# Mutating a minibinder against a transport-associated OB domain protein

The target was a transport-associated OB type 2 domain-containing protein from Pseudomonadota, possibly a single domain of it: MRVELTRLQKRLNATMIYVTHDQVEAMTMADKIVVLNEGHVEQVGKPLDLYHTPKNRFVAGFIGSPAMNFLEGQIKAVNGQIIEVELEGGHQASVRCEISGSAKQGVSITLGVRPEALSPEGSGDSKIPGKVYAVERLGGETYLYLHTPEGREITVHAPGDKVVSTGDQISIGFTADKCHLFHENGEALERNSV

The starting design was an 85-residue minibinder: MKVSKYNGYYVQSFKDDDGKEYSFAARKDGPPLYPSDSSEEDLNELIDELSEELDEDEDEEIEDEEENAEIVKELFGPSAILVIQ

Folding the sequences together gives this model.
């Protein structure tokens, strides 16, 4: 009895695995997390690894708040680790990405970029136009909600003191190293941890 | 996610990004059983100890991926996060 109880206690206390639907709790408390979607494991790893290196579009949109922005486009050129993309509406973007074997001119892709990686000042390697339709001020932080000319919604994080109004037309900037690319099936083009 | 049935539990296993394997057990009607970070074999031993039925249990791996996904979805819902501490 005592030996069996001790063995059971030891096995129960070695590692804890539990389920949550609270992303904030998971990102704060976990050594590692498993993201499940419709019964499938999408990704396992450290919270910040899932944030910075999502293996697919579901994880990229699920981890992080507000959700990552997604823009549809096609590959125009591949120059080493720089992929030139033409987005819907003819907007050009440069993305730094380790090449998967399927990155070729003409391939349809989704460009992902987080709200906090976008510049409402138009800074960076690439720009897209947007019209502000809502501003959410939270004191230390401001969120801009914009439409592209094509009607796509983009969320941009800005400093709390950013001077901006609904109706403003701005140039949304970003750098090549802050973008993500996803195949039509949702898998990331970027190299994932083994 | 690998899913198998063992002695009334759905035993689930996966590997993390370092290749370390984790297993845990769950049932529709009760709280999940979250043992050590041990292998599926250690989990089965724990299940046997708790179930008091140590005879010929069928260890059935569920090979239909759609069936596996539906089981996991029924256990945890359409989207969920497992936390490993």
């Amino acid at each position: 009895m005592r030996v069996e109880l001790t063995r059971l206690q030891k096995r129960l206390n070695a590692t804890m695995i539990y389920v949550t639907h609270d992303q904030v709790e998971a990102m704060t408390m976990a050594d590692k997390i498993v993201v499940l979607n419709e019964g499938h494991v999408e990704q396992v790893g450290k919270p910040l690894d899932l944030y910075h290196t999502p293996k697919n579009r579901f994880v990229a949109g699920f981890i992080g708040s507000p959700a990552m922005n997604f823009l549809e486009g096609q590959i125009k050129a591949v120059n080493g680790q720089i992929i030139e993309v033409e987005l819907e509406g003819g907007h050009q973007a440069s993305v730094r990405c380790e090449i998967s074997g399927s990155a070729k001119q003409g391939v349809s892709i989704t460009l992902g970029v987080r709200p906090e990686a976008l510049s409402p000042e138009g800074s960076g390697d690439s720009k897209i136009p947007g019209k502000v339709y809502a501003v959410e001020r939270l004191g230390g932080e401001t969120y801009l909600y914009l439409h592209t000319p094509e009607g796509r919604e983009i969320t941009v994080h800005a400093p709390g003191d950013k001077v901006v109004s609904t109706g403003d037309q701005i140039s949304i900037g970003f750098t090549a190293d802050k973008c993500h690319l996803f195949h039509e099936n949702g898998e990331a083009l970027e190299r994932n941890s083994v | 996610m690998k899913v198998s049935k063992y002695n009334g539990y759905y035993v689930q296993s996966f590997k993390d990004d370092d290749g370390k394997e984790y297993s845990f057990a769950a049932r529709k009607d009760g709280p999940p059983l979250y043992p050590s970070d041990s292998s599926e074999e250690d989990l089965n031993e724990l299940i046997d100890e708790l179930s008091e039925e140590l005879d010929e249990d069928e260890d059935e791996e569920i090979e239909d991926e759609e069936e596996n996904a539906e089981i996991v979805k029924e256990l945890f819902g359409p989207s969920a996060i497992l936390v490993i501490q």

The binder's last strand, Ser79 to Gln85, lay between two target strands, making backbone hydrogen bonds to the stretches around Tyr18 and Val34. Its side chains met a largely hydrophobic target surface that included Val19, Ala26, Leu36 and Phe62. Around the edges, the target's Arg11, Lys32 and Glu38 formed salt bridges with the binder.

All structures and binding outcomes here were computed, and none was measured. Each variant was made from the best design so far, called the parent.

1. For the L33N and S79R variant, the interface was predicted to bind better. In a binder loop, Asn33 settled against the target's Tyr18, where leucine had made no steady contact. On the last strand, Arg79 kept serine's contacts with the target's His21 and Phe62 and also reached Phe58. Arginine's long chain and flat tip suit aromatic rings, though either mutation could explain the gain. Both were carried forward.

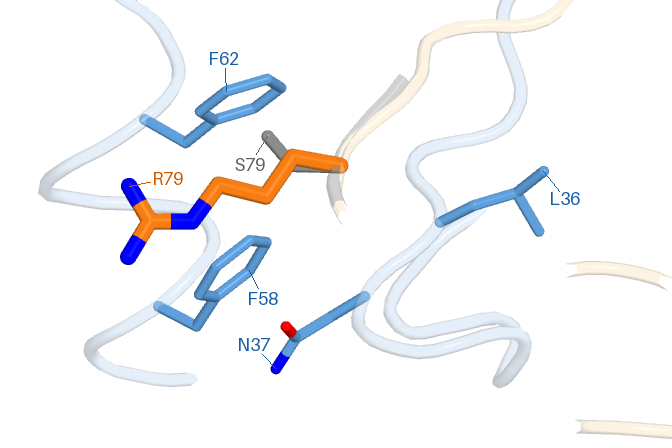
S79R near the target's Leu36, Asn37, Phe58 and Phe62, with the old side chain gray, the new one orange and target residues blue. The close-ups each come from a single predicted structure, whose polar contacts are dashed; some don't hold up in repeat predictions, and the text doesn't count them.

2. Next came A80N with I81S. Predicted verdict: a large loss. No reliable bound arrangement emerged. In the parent, Ala80 had hydrogen-bonded to the target's Leu36 backbone, while Ile81 filled a pocket lined by Thr20, Gln23, Ala26, Ile33 and Phe62. Serine would probably leave that pocket underfilled, and asparagine may have crowded the strand pairing.

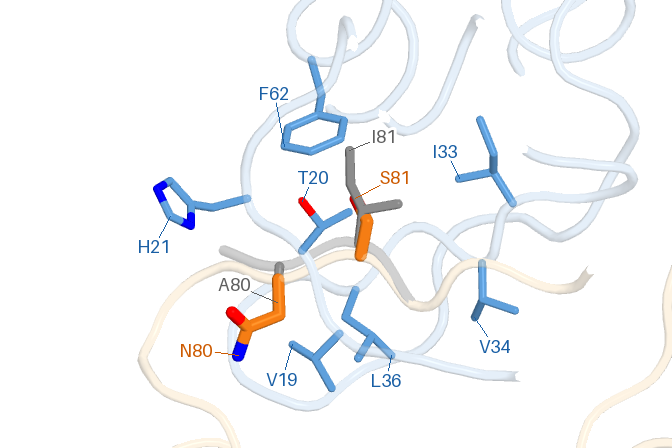
I81S and A80N beside the target's Val19, Thr20, His21, Ile33, Leu36 and Phe62.

3. With E66D and I81M, modelled engagement with the target likely remained steady. The binder's Met81 kept isoleucine's pocket contacts and added the target's His21 and Asp22. On the second helix, Asp66 gave up only glutamate's glancing contact with the target's His40. The pocket seemed to accept another sizeable hydrophobic residue, but the parent stayed.

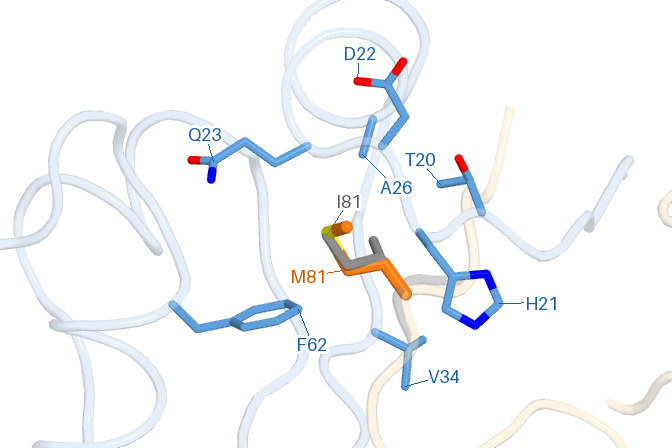
I81M among the target's Thr20, His21, Gln23, Ala26 and Phe62.

4. The predicted effect of N33P, A69P, K73L and R79P on binding was strongly detrimental. The binder could no longer be placed with confidence. Proline lacks a backbone NH, so it may have disturbed the helix at Ala69, which had rested on the target's Gly39 and His40, or the strand at Arg79. Leucine also could not replace Lys73's salt bridge to the target's Glu38. The blame could not be divided among the four.

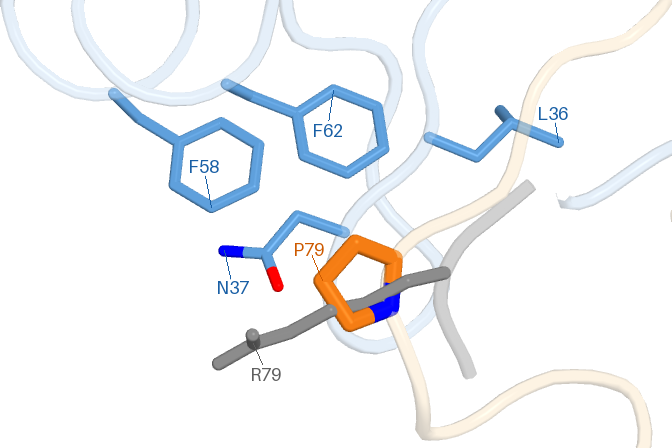
R79P near the target's Leu36, Asn37, Phe58 and Phe62.

5. The model suggested that N33F, L50F, V72S and A80Q left affinity far lower than before. The complex had no dependable geometry. In the parent, Asn33 had touched the target's Tyr18, Leu50 its Glu4 and Leu8, and Val72 its Leu36 and Gly39. Added bulk or lost hydrophobic surface at these spots could have hurt, as could a larger residue at binder position 80.

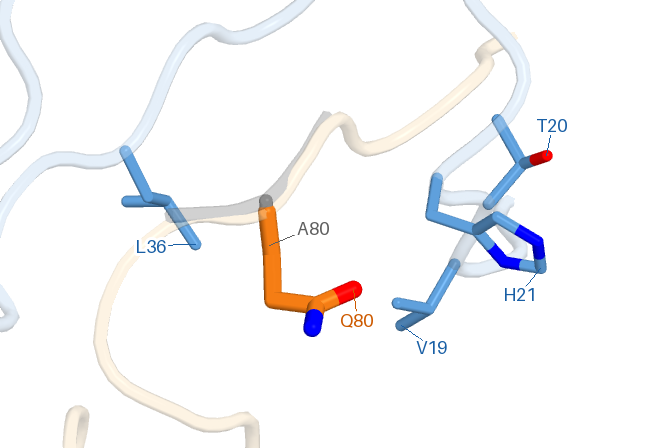
A80Q beside the target's Val19, Thr20, His21 and Leu36.

6. For the Q12F and A80S variant, predicted binding improved. The binder's Ser80 kept alanine's backbone bond to the target's Leu36, and neither glutamine nor phenylalanine at position 12 touched the target steadily. Nearby, the binder's Ser36 gained a hydrogen bond to the target's Thr15 backbone. The mutated residues' own contacts did not explain the gain. This became the parent.

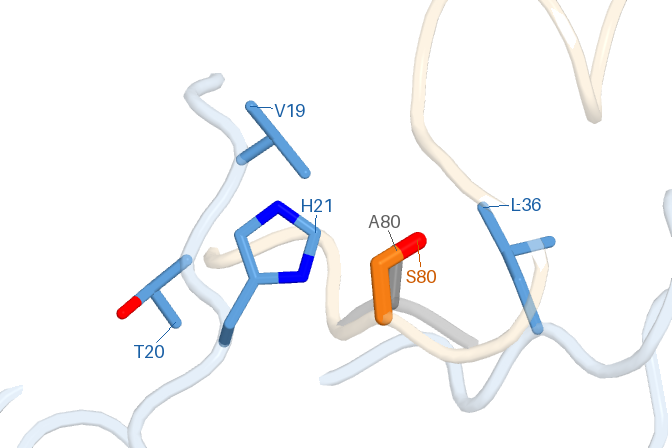
A80S beside the target's Val19, Thr20, His21 and Leu36.

7. L54E, D55S, V72T and I81Y went in together. Computed verdict: a gain. The binder's Tyr81 kept isoleucine's contacts, added the target's His21, Asp22 and Ile63, and hydrogen-bonded to the Phe62 backbone. Thr72 sat on the target's Leu36 and Gly39 as valine had, while loop positions 54 and 55 stayed clear of the interface. A pocket-filling ring with a polar tip was the likeliest cause, though it was not tested alone. All four mutations were kept.

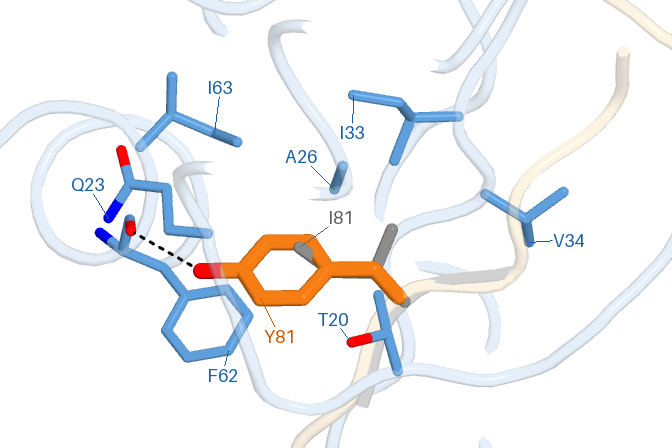
I81Y among the target's Thr20, Gln23, Ala26, Ile33, Phe62 and Ile63.

8. With P78V and L82Y, predicted engagement likely faded sharply. The binder's Val78 retained proline's backbone bond to the target's Glu38, and Tyr82 met the same Val19, Val34 and Leu36 as leucine. However, the binder's Tyr34 lost its hold on the target's Ile17, and Phe76 lost Leu36. The larger ring may have pushed these neighbours away, or removing proline may have loosened the loop.

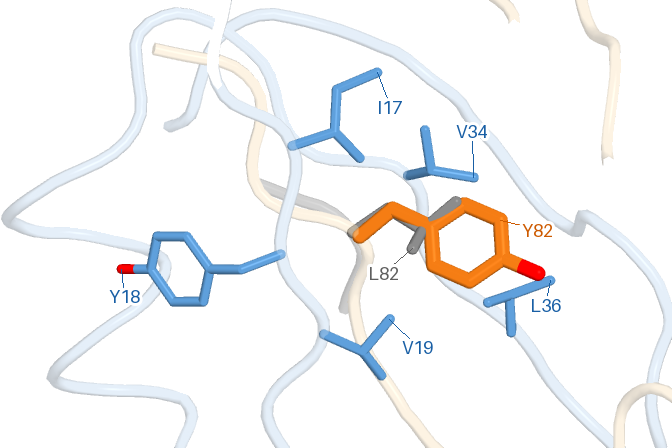
L82Y near the target's Ile17, Val19, Val34 and Leu36.

9. The computed effect of K73Q and Y81W on binding was unfavorable. The binder's Gln73 still touched the target's Glu38 but had no charge for a salt bridge. Trp81 occupied the pocket, yet lost tyrosine's contact with Ile63 and its hydrogen bond to the Phe62 backbone. Either missing polar interaction could have accounted for the decline.

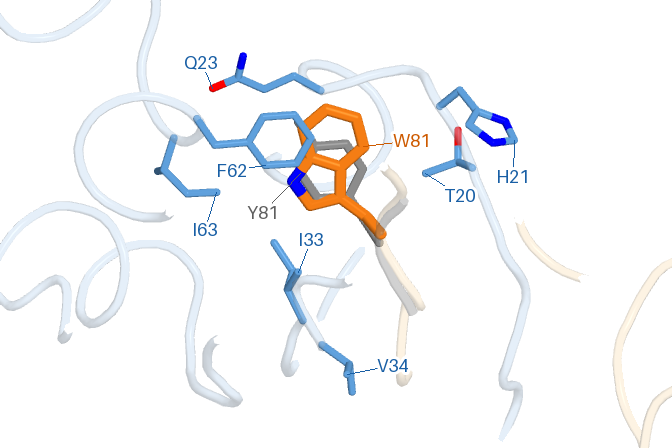
Y81W among the target's Thr20, His21, Gln23, Phe62 and Ile63.

10. The model suggested that R79S and Y81G lowered affinity. The binder's Gly81 preserved the backbone bond to the target's Thr20 but left the pocket empty. Ser79 touched the target's Phe58 and bonded to His21, while losing arginine's contact with Phe62. The strand still paired, so lost side-chain packing was the probable cost.

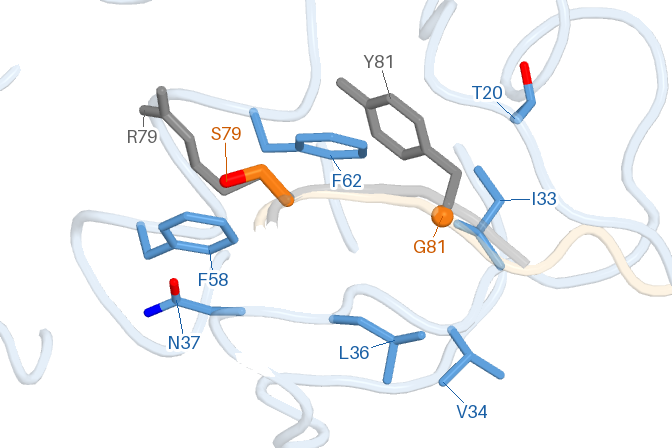
Y81G and R79S near the target's Thr20, Ile33, Phe58 and Phe62.

11. For the Y22D and S80L variant, the interface was predicted to bind far worse. The binder's Leu80 kept serine's backbone bond and added packing against the target's Val19 and Leu36. Position 22, on the third strand, only grazed the target as either residue, while the binder's Asp17 switched salt-bridge partners from Lys32 to Lys55. Leucine may have crowded the site, or aspartate may have unsettled the binder's sheet.

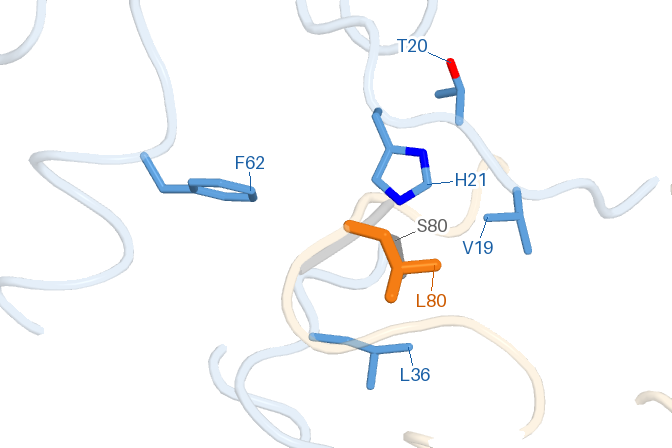
S80L beside the target's Val19, Thr20, His21 and Leu36.

12. Then came M1W, Y34E, S80I and V83W. Predicted verdict: a heavy loss. The binder shifted on the target, and its Glu34 kept none of tyrosine's contacts with Ile17, Tyr18 and Val19. Trp1, Ile80 and Trp83 all touched more of the target than their predecessors, with Trp83 reaching Thr20, Glu25 and Met29. That bulk may have displaced the binder, and glutamate was a poor chemical match for the hydrophobic strand.

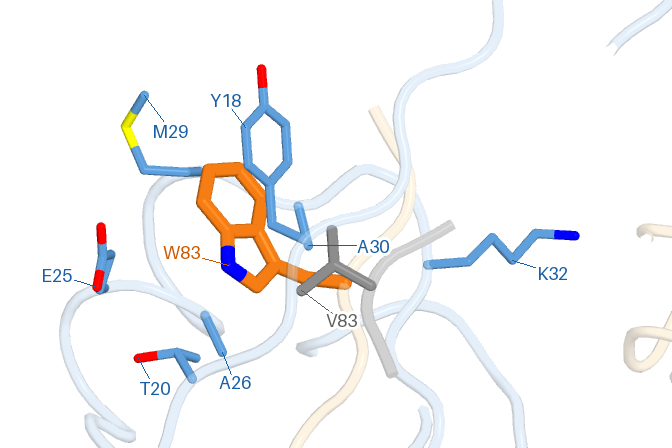
V83W among the target's Tyr18, Thr20, Glu25, Ala26, Met29 and Ala30.

13. With D18Q and F76Y, modelled engagement likely weakened. Neutral Gln18 gave up the binder loop's salt bridge from that position to the target's Lys32. On the second helix, Tyr76 kept phenylalanine's contact with the target's Val19 but lost Leu36, and the binder's Tyr34 let go of Ile17. Both the lost charge and a hydroxyl on a greasy patch were plausible causes.

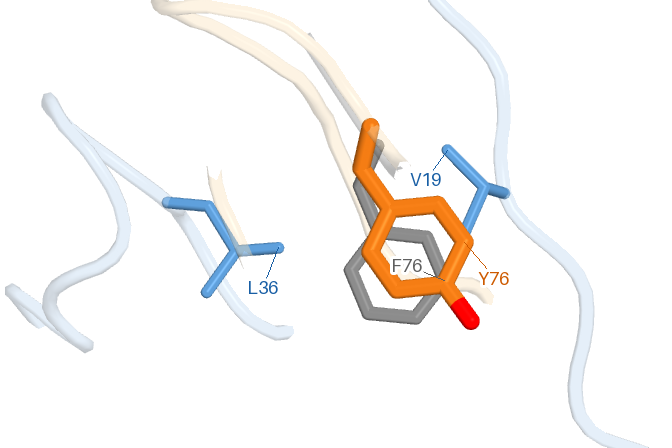
F76Y beside the target's Val19 and Leu36.

14. The predicted effect of M1F and F24Y on binding was detrimental. At the binder's N-terminus, Phe1 added the target's Leu36 to methionine's Val41 contact. Tyr24, on the third strand, touched the target's Ile17 as phenylalanine had. The binder's Tyr34 again lost its backbone bond and packing with Ile17, which may have outweighed the new contacts.

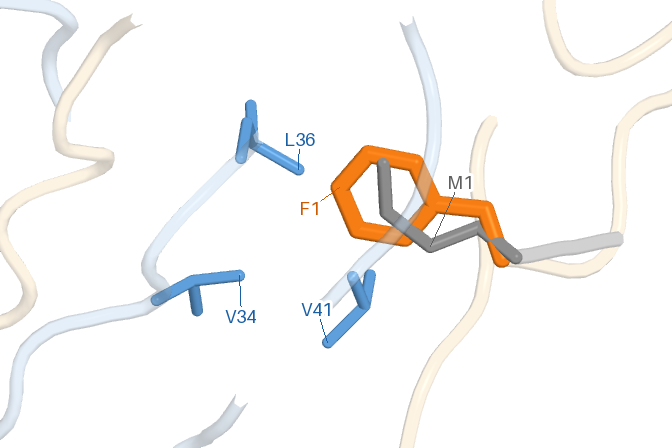
M1F near the target's Val34, Leu36 and Val41.

15. The model suggested that F14M and A69W left affinity about where it was. On the binder's second strand, Met14 kept the contact with the target's Val34 and added Val44. Trp69 touched only Gly39 and His40, just as alanine had, so its ring probably found nothing more to fill. The parent stayed.

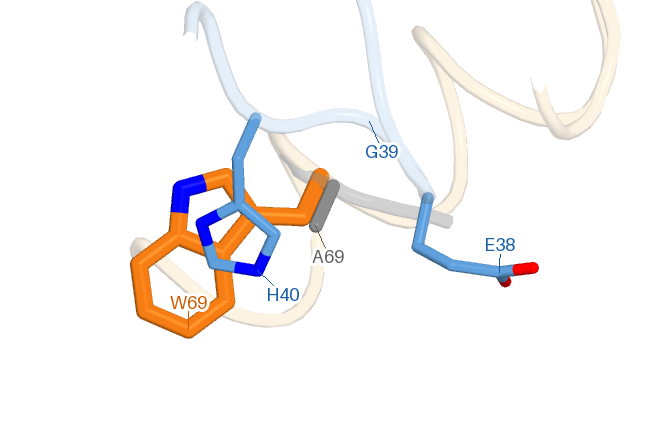
A69W beside the target's Glu38, Gly39 and His40.

The best design overall was variant 7, carrying Q12F, L33N, L54E, D55S, V72T, S79R, A80S and I81Y. It was predicted to bind far better than the start, with a confidently modelled interface.

Its sequence was: MKVSKYNGYYVFSFKDDDGKEYSFAARKDGPPNYPSDSSEEDLNELIDELSEEESEDEDEEIEDEEENAEITKELFGPRSYLVIQ

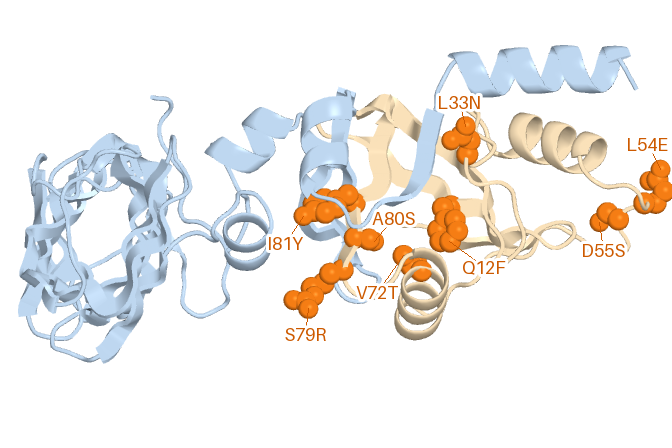
The whole final complex, with the target pale blue, the binder pale orange and side chains that differ from the start as orange spheres.

For this target, the predictions favored a binder strand paired on both sides, with arginine at position 79 against the target's Phe58 and Phe62. Binder position 81 did best with tyrosine, which filled the pocket and bonded to the Phe62 backbone. Position 80 suited alanine or serine. Every variant with something larger there fared far worse, though each carried other mutations too.

Around that strand, the predictions favored keeping the binder's Leu82, Val83 and Phe76 on the hydrophobic surface, Tyr34 on the target's Ile17, and the salt bridges from Asp18 to the target's Lys32 and from Lys73 to its Glu38. They argued against variants that emptied the pocket, put prolines in the contacting helix and strand, or enlarged positions 82 and 83. Touching more of the target was not enough to improve predicted binding.